Scientist: The target is a pentapeptide repeat-containing protein from Cohnella: MSARKQVPKLESPQIPEESLLREIRLQGFQPDDRYEKSLFRDGTIEECEAGKVSIEKSVFRNVAFSDTSLNGIELTDVRFEKCDLSNLDLSGAILHRVVFKDCKMLGLNLSDATVRNAVFDNNLADYANFRFADFKQAAFQDCSLNRSDFGYAKFKSFELVRNRLDQASFAGTELSGIDLSENEFNGLSVDAESLKGCIISREQAYIFANLFGLVVKE

The starting design is a 65-residue minibinder: SKRERIINRYLKQLAELAERVARFMEQYAAGEVSDREVRAFFADKASQLERITEKFIIQMEELDR

The two are predicted to dock like this:
């Protein structure tokens, strides 16, 4: 049995034992709020607009966000588990050692984000917006990313493993060294000049022939 | 209501897209962009509009469940 390709080791969030975290009453954030060693769980944050929020060494579990914008949020050593981040505005966010696991992220906005040592694991992230995001040491595994937008993104040490990427966009994004072979898609939006060095499977090759106007017969 | 929130979010996204188009057209009028750049810009905005609209439709259909 051949070994399944695993995501390279990334730095994990450094969070105290959950019993040592202070549970926070779920209410809106204010601009420049700072939280550390906090537990946010089991509720909804609604109609919140706050810039420059900083959260570290903390956990969000079973939290939903509605009509919320946290533009420029800094997240360091943070874990989101079973949250609903759909349509949450995290544009311009700065992420250091963050995990999103088992989350709904339909239309999540991480445009212009700086992402370092992040793992997106088993998320529903269709239509998520990663335009202009800068990823270094990041991975998406077991995610649904159909129609997501990675336009004009930058990747270094970036992995995509076992994701659904049907009709995802990488327009304006360099794909050299990016391995797509363990992902599923019927088509992508890419620039032909950016594909040099992109790794694909034999079964995916016909999809790229179609991008160049070739008609592939079976 | 959830319906009103979904509609208002869609309308806000459309307004933001329209503002980007308007600002780009100012650059075009100032001679700052080529015809090739115009075509690329509008192709990109058409793609974004399609994605926004598809997401809106999905969310509205979920309310009918």

Where do they meet?

Colleague: Mostly along the target's loops. The binder's second helix lies across target Asn87, Leu106, Tyr127, Arg131 and Arg147, while its first reaches target Asp67 and Asn87. All structures and binding effects here are computed, not measured.

Scientist: Binder Leu49, in the second helix, makes no stable target contact. Is predicted binding gained or reduced with Leu49Tyr?

Colleague: Neither; it's about unchanged, so the start remains the incumbent. Tyrosine finds no lasting partner either, which probably explains it.

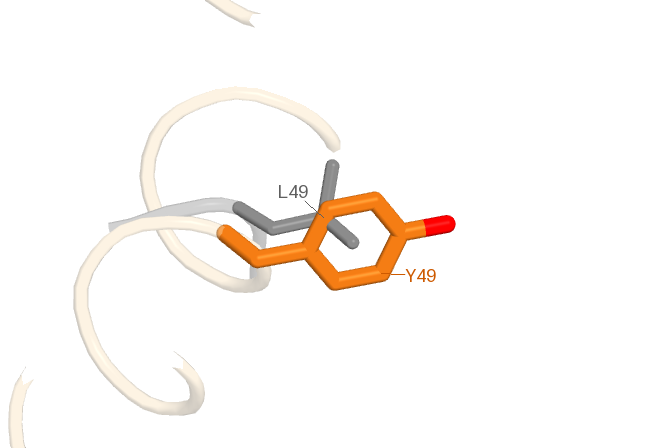
Leu49Tyr, with the old side chain gray and the new orange; target residues, otherwise blue, are too distant to appear. Here and below, any dashes link polar atoms that lie close in one sampled model; a bond that most other predictions lack is treated as absent in the text.

Scientist: Binder Arg51 rests on target Tyr127 and hydrogen-bonds to the backbones of Arg147 and Gln167, despite Arg147's like charge. Hypothetically, would Arg51Met make binding worse or better?

Colleague: Far worse, in the prediction. The variant has no reliable placement, perhaps because methionine cannot supply those hydrogen bonds.

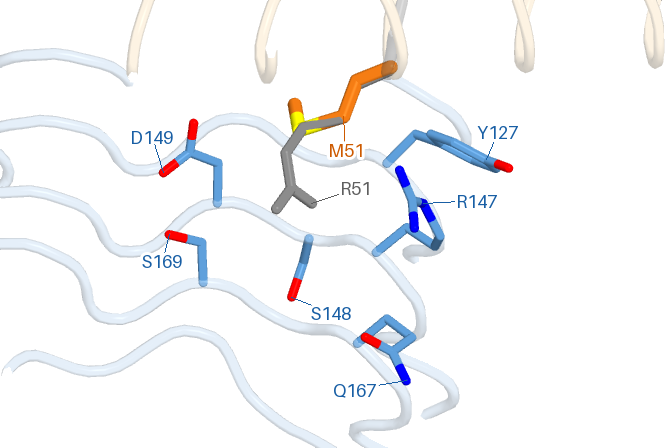
Arg51Met laid onto the earlier pose, near target Tyr127, Arg147 and Gln167.

Scientist: On the same helix, Arg36 has no steady partner, while Lys55 hydrogen-bonds to target Asn87 and touches Leu106 and Tyr127. Does Arg36His + Arg51Met + Lys55Tyr strengthen binding?

Colleague: Yes, predicted binding strengthens, making this the incumbent. Met51 lies against target Tyr127, Arg147 and Asp149. Tyr55 keeps lysine's partners, adding target Gly107 and a hydrogen bond to Leu106's backbone. The ring may anchor the helix enough to accommodate methionine, but no mutation can take sole credit.

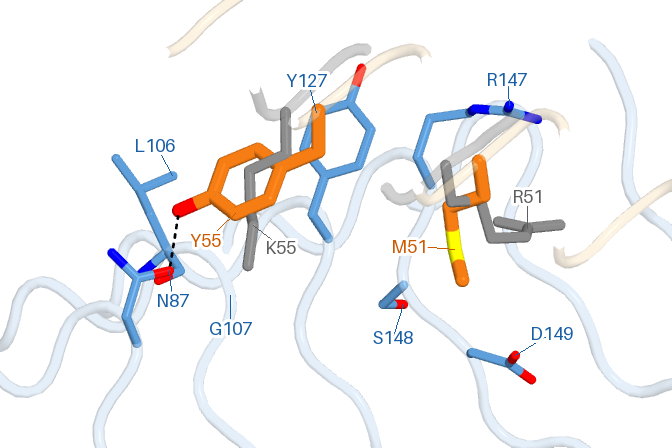
Lys55Tyr + Arg51Met beside target Asn87, Leu106, Tyr127 and Arg147.

Scientist: Binder Asp44, also in the second helix, forms a salt bridge with target Arg131. Is binding gained or reduced with Asp44Thr?

Colleague: Sharply reduced, the prediction says, with no dependable bound arrangement. Neutral threonine presumably cannot replace the charge pairing.

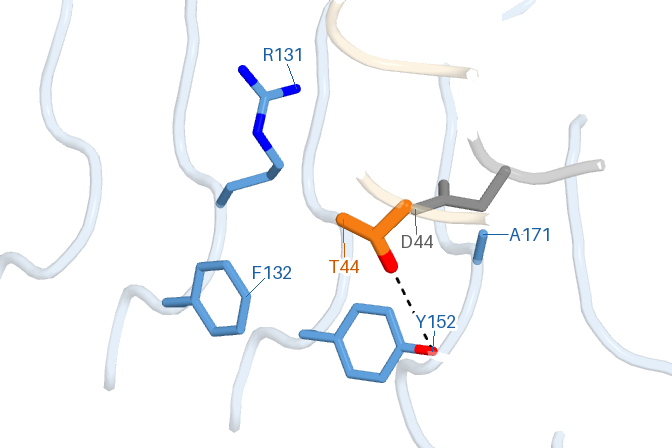
Asp44Thr with target Arg131, Phe132, Tyr152 and Ala171.

Scientist: Would Asp44Gly, removing that bridging side chain altogether, make binding worse or better?

Colleague: Much worse as modelled, again without a trustworthy placement. Glycine lacks the charge and may also loosen the helix.

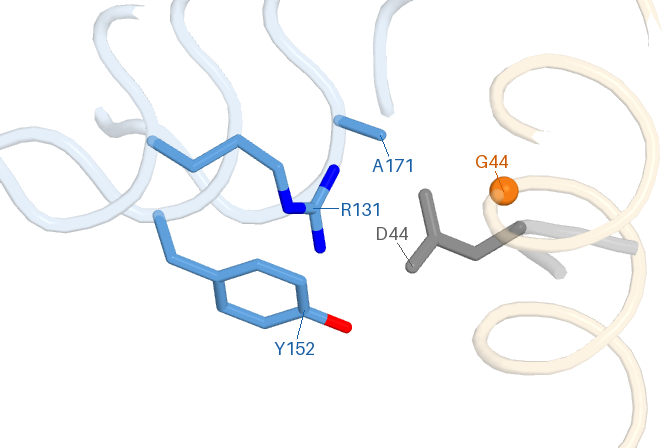
Asp44Gly with target Arg131, Tyr152 and Ala171.

Scientist: Binder Lys45 sits near the like-charged target Arg131. Further along, binder Glu54 touches and hydrogen-bonds to target Tyr127 and pairs with Arg147. Does Asp44Pro + Lys45Ala + Glu54Asp strengthen binding?

Colleague: No, predicted binding gets far weaker. Pro44 meets target Tyr152 and Ala171 without a salt bridge, Ala45 has no steady contact, and Asp54 keeps only target Arg147. Lost polar contacts and proline's helix distortion could both contribute.

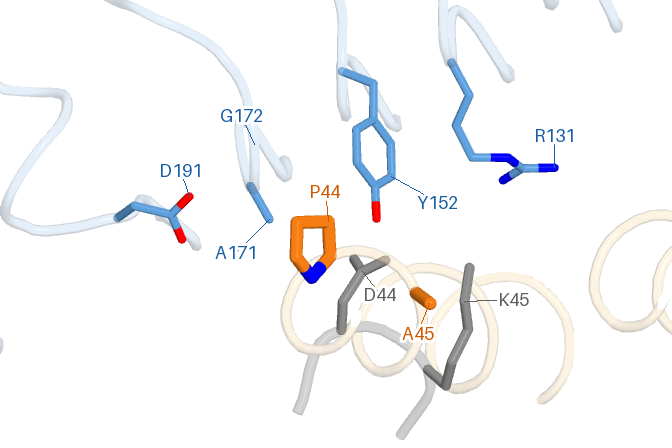
Asp44Pro + Lys45Ala near target Arg131, Tyr152 and Ala171.

Scientist: Binder Glu50 grazes target Arg147, while Glu54 and Tyr55 both hold target Tyr127. Is binding gained or reduced with Glu50Tyr + Glu54Gln + Tyr55Trp?

Colleague: Greatly reduced in the prediction, leaving the placement uncertain. Glutamine drops a charge and tryptophan trades a hydroxyl for bulk, but the three effects can't be separated.

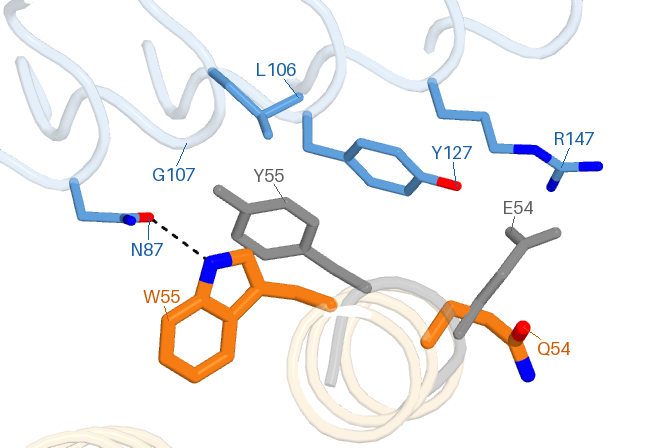
Tyr55Trp + Glu54Gln near target Asn87, Leu106, Tyr127 and Arg147.

Scientist: In the binder's first helix, Arg9 leans on target Asn87. Hypothetically, would Arg9Ser make binding worse or better?

Colleague: Worse, as computed. Ser9 hardly reaches Asn87, so it is probably too short, and new hydrogen bonds elsewhere don't compensate.

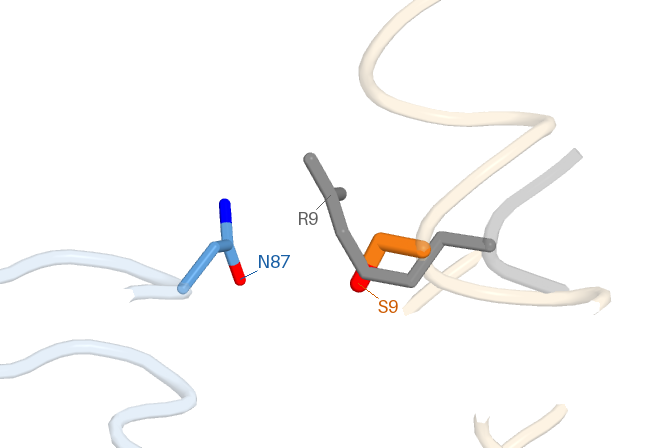
Arg9Ser beside target Asn87.

Scientist: Back to binder Glu54, which spans target Tyr127 and Arg147. Does Glu54Asp alone strengthen binding?

Colleague: No, binding is predicted to weaken. Aspartate keeps the Arg147 salt bridge but loses Tyr127. One methylene shorter, it apparently cannot reach both.

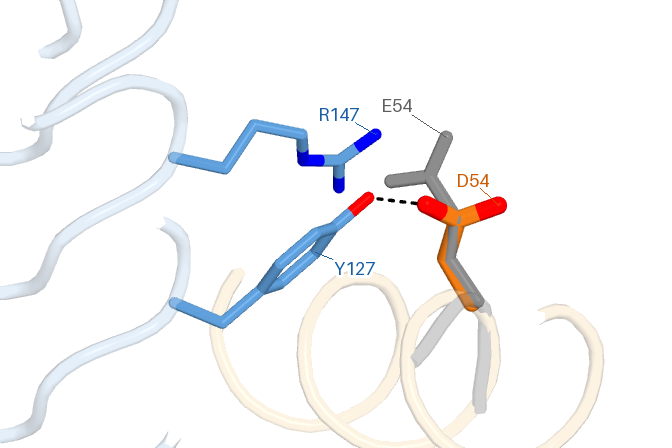
Glu54Asp with target Tyr127 and Arg147.

Scientist: Binder Glu50 still only brushes target Arg147. Is binding gained or reduced with Glu50Ser?

Colleague: Gained, by prediction, and this variant becomes the incumbent. Ser50 hydrogen-bonds to Arg147, suggesting that a short, well-placed hydroxyl suits this spot better than a loosely engaged charge.

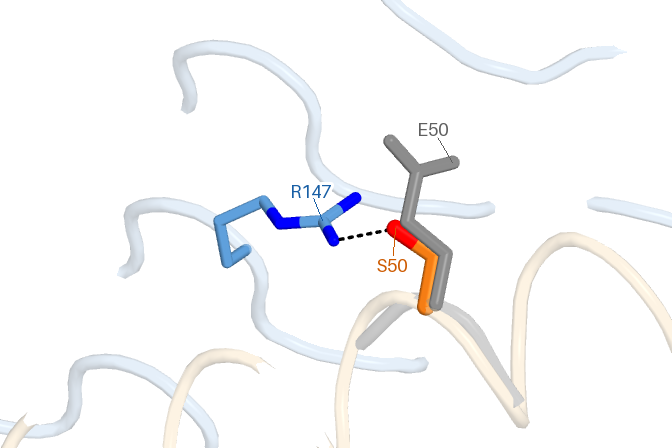
Glu50Ser beside target Arg147.

Scientist: Binder His36, Ser50 and Tyr55 now hydrogen-bond to target Glu193, Arg147 and Asn87, respectively. Would His36Asp + Ser50Glu + Tyr55Phe make binding worse or better?

Colleague: Worse, as modelled. All three bonds disappear, as does the one to target Leu106's backbone, although Phe55 retains most of the ring's packing. Aspartate may also repel Glu193. The reversal at position 50 could explain the decline by itself, so the other costs are uncertain.

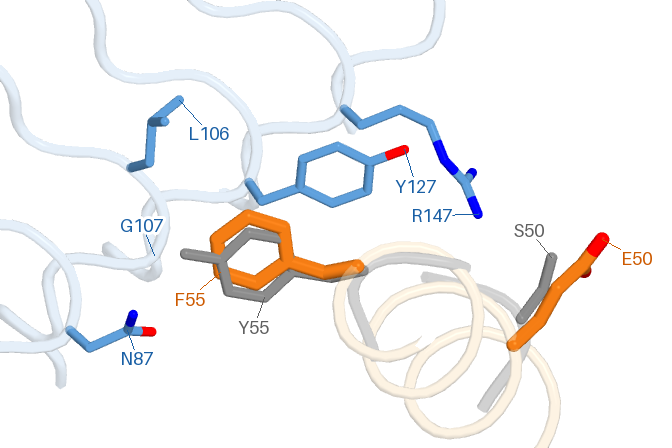
Tyr55Phe + Ser50Glu near target Asn87, Leu106, Tyr127 and Arg147.

Scientist: Binder Ser47, in the second helix, has no consistent target contact. Does Ser47Thr strengthen binding?

Colleague: Yes, it strengthens predicted binding and joins the incumbent. Thr47 just skims target Arg147, Ser169 and Ser189. Its extra methyl may fill a small gap, though such faint contacts explain little.

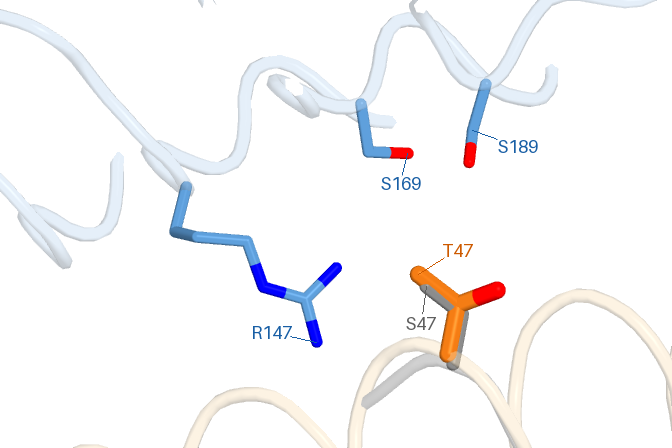
Ser47Thr with target Arg147, Ser169 and Ser189.

Scientist: Binder Asp44 now touches target Ala171 besides pairing with Arg131. Is binding gained or reduced with Asp44Glu?

Colleague: Heavily reduced, as computed. Glu44 keeps the salt bridge but rests on target Tyr152 instead of Ala171. Charge alone seems insufficient; aspartate's compact geometry probably matters too.

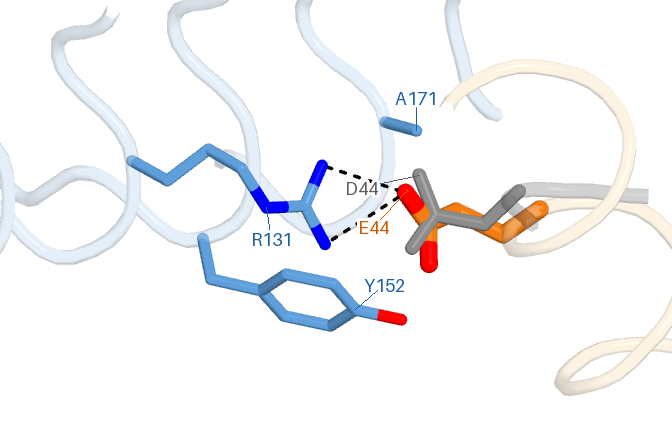
Asp44Glu with target Arg131, Tyr152 and Ala171.

Scientist: Arg20, in the binder's first helix, lightly contacts target Phe132. Hypothetically, would Arg20Tyr make binding worse or better?

Colleague: Neither; expected binding is about the same, and the incumbent stays. Tyr20 makes no lasting contact, so this position looks peripheral.

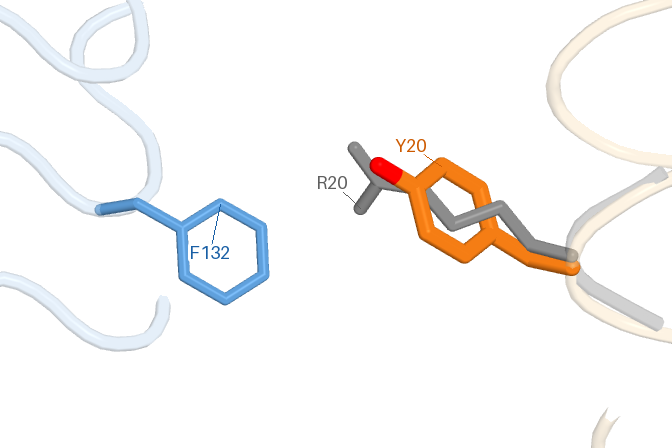
Arg20Tyr near target Phe132.

Scientist: Binder Glu54 still links target Tyr127 and Arg147. Does Glu54Tyr strengthen binding?

Colleague: No, modelled binding gets much weaker. Tyr54 touches both but forms neither the hydrogen bond nor the salt bridge. Binder Ser50 also loses its bond to Arg147, and binder Ile58 its contact with Tyr127. Bulk seems a poor substitute for that polar network.

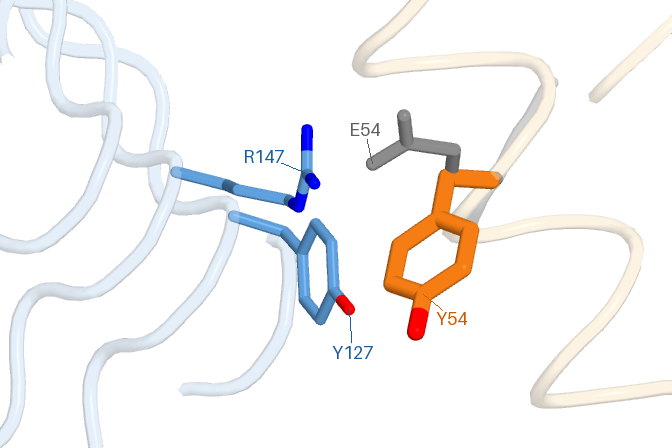
Glu54Tyr with target Tyr127 and Arg147.

Scientist: Binder Arg9 rests against target Asn87, which binder Gln59 grazes, and Arg20 brushes target Phe132. Is binding gained or reduced with Arg9Phe + Arg20Gln + Gln59Glu?

Colleague: Severely reduced, in the prediction, with no credible placement. Losing Arg9 or making the binder more negative might contribute, but there are no reliable contacts to settle it.

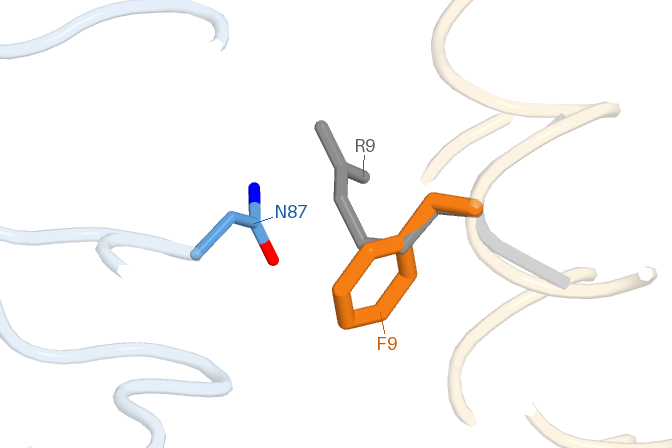
Arg9Phe laid onto the earlier pose, beside target Asn87.

Scientist: Which design comes out best overall?

Colleague: The one carrying Arg36His + Ser47Thr + Glu50Ser + Arg51Met + Lys55Tyr. It has a confidently modelled interface and is predicted to bind far better than the start. Its sequence is: SKRERIINRYLKQLAELAERVARFMEQYAAGEVSDHEVRAFFADKATQLSMITEYFIIQMEELDR

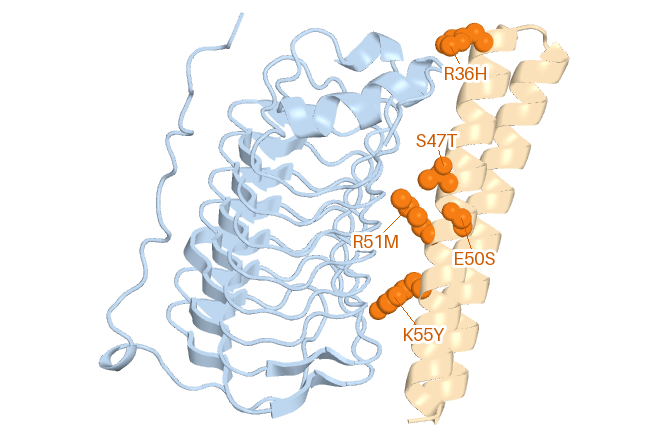
The final complex, with the target pale blue, the binder pale orange and the mutated side chains as orange spheres.

Scientist: So what does this target want from a binder?

Colleague: The predictions favor a helix presenting two acids of particular lengths: Asp44 for target Arg131, and Glu54 for target Tyr127 and Arg147. They also favor small hydroxyl-bearing residues, Thr47 and Ser50, near Arg147.

Binder Tyr55 combines ring packing with hydrogen bonds around target Asn87 and Leu106. It is favored as a set with Met51 and His36, since methionine alone is strongly disfavored. Binder Ile58 adds hydrophobic contact with target Tyr127, and the long Arg9 reaches target Asn87.

The predictions argue against shortening Arg9 and, above all, against neutralizing or resizing either acid. Even swapping aspartate and glutamate costs predicted binding while the salt bridge survives.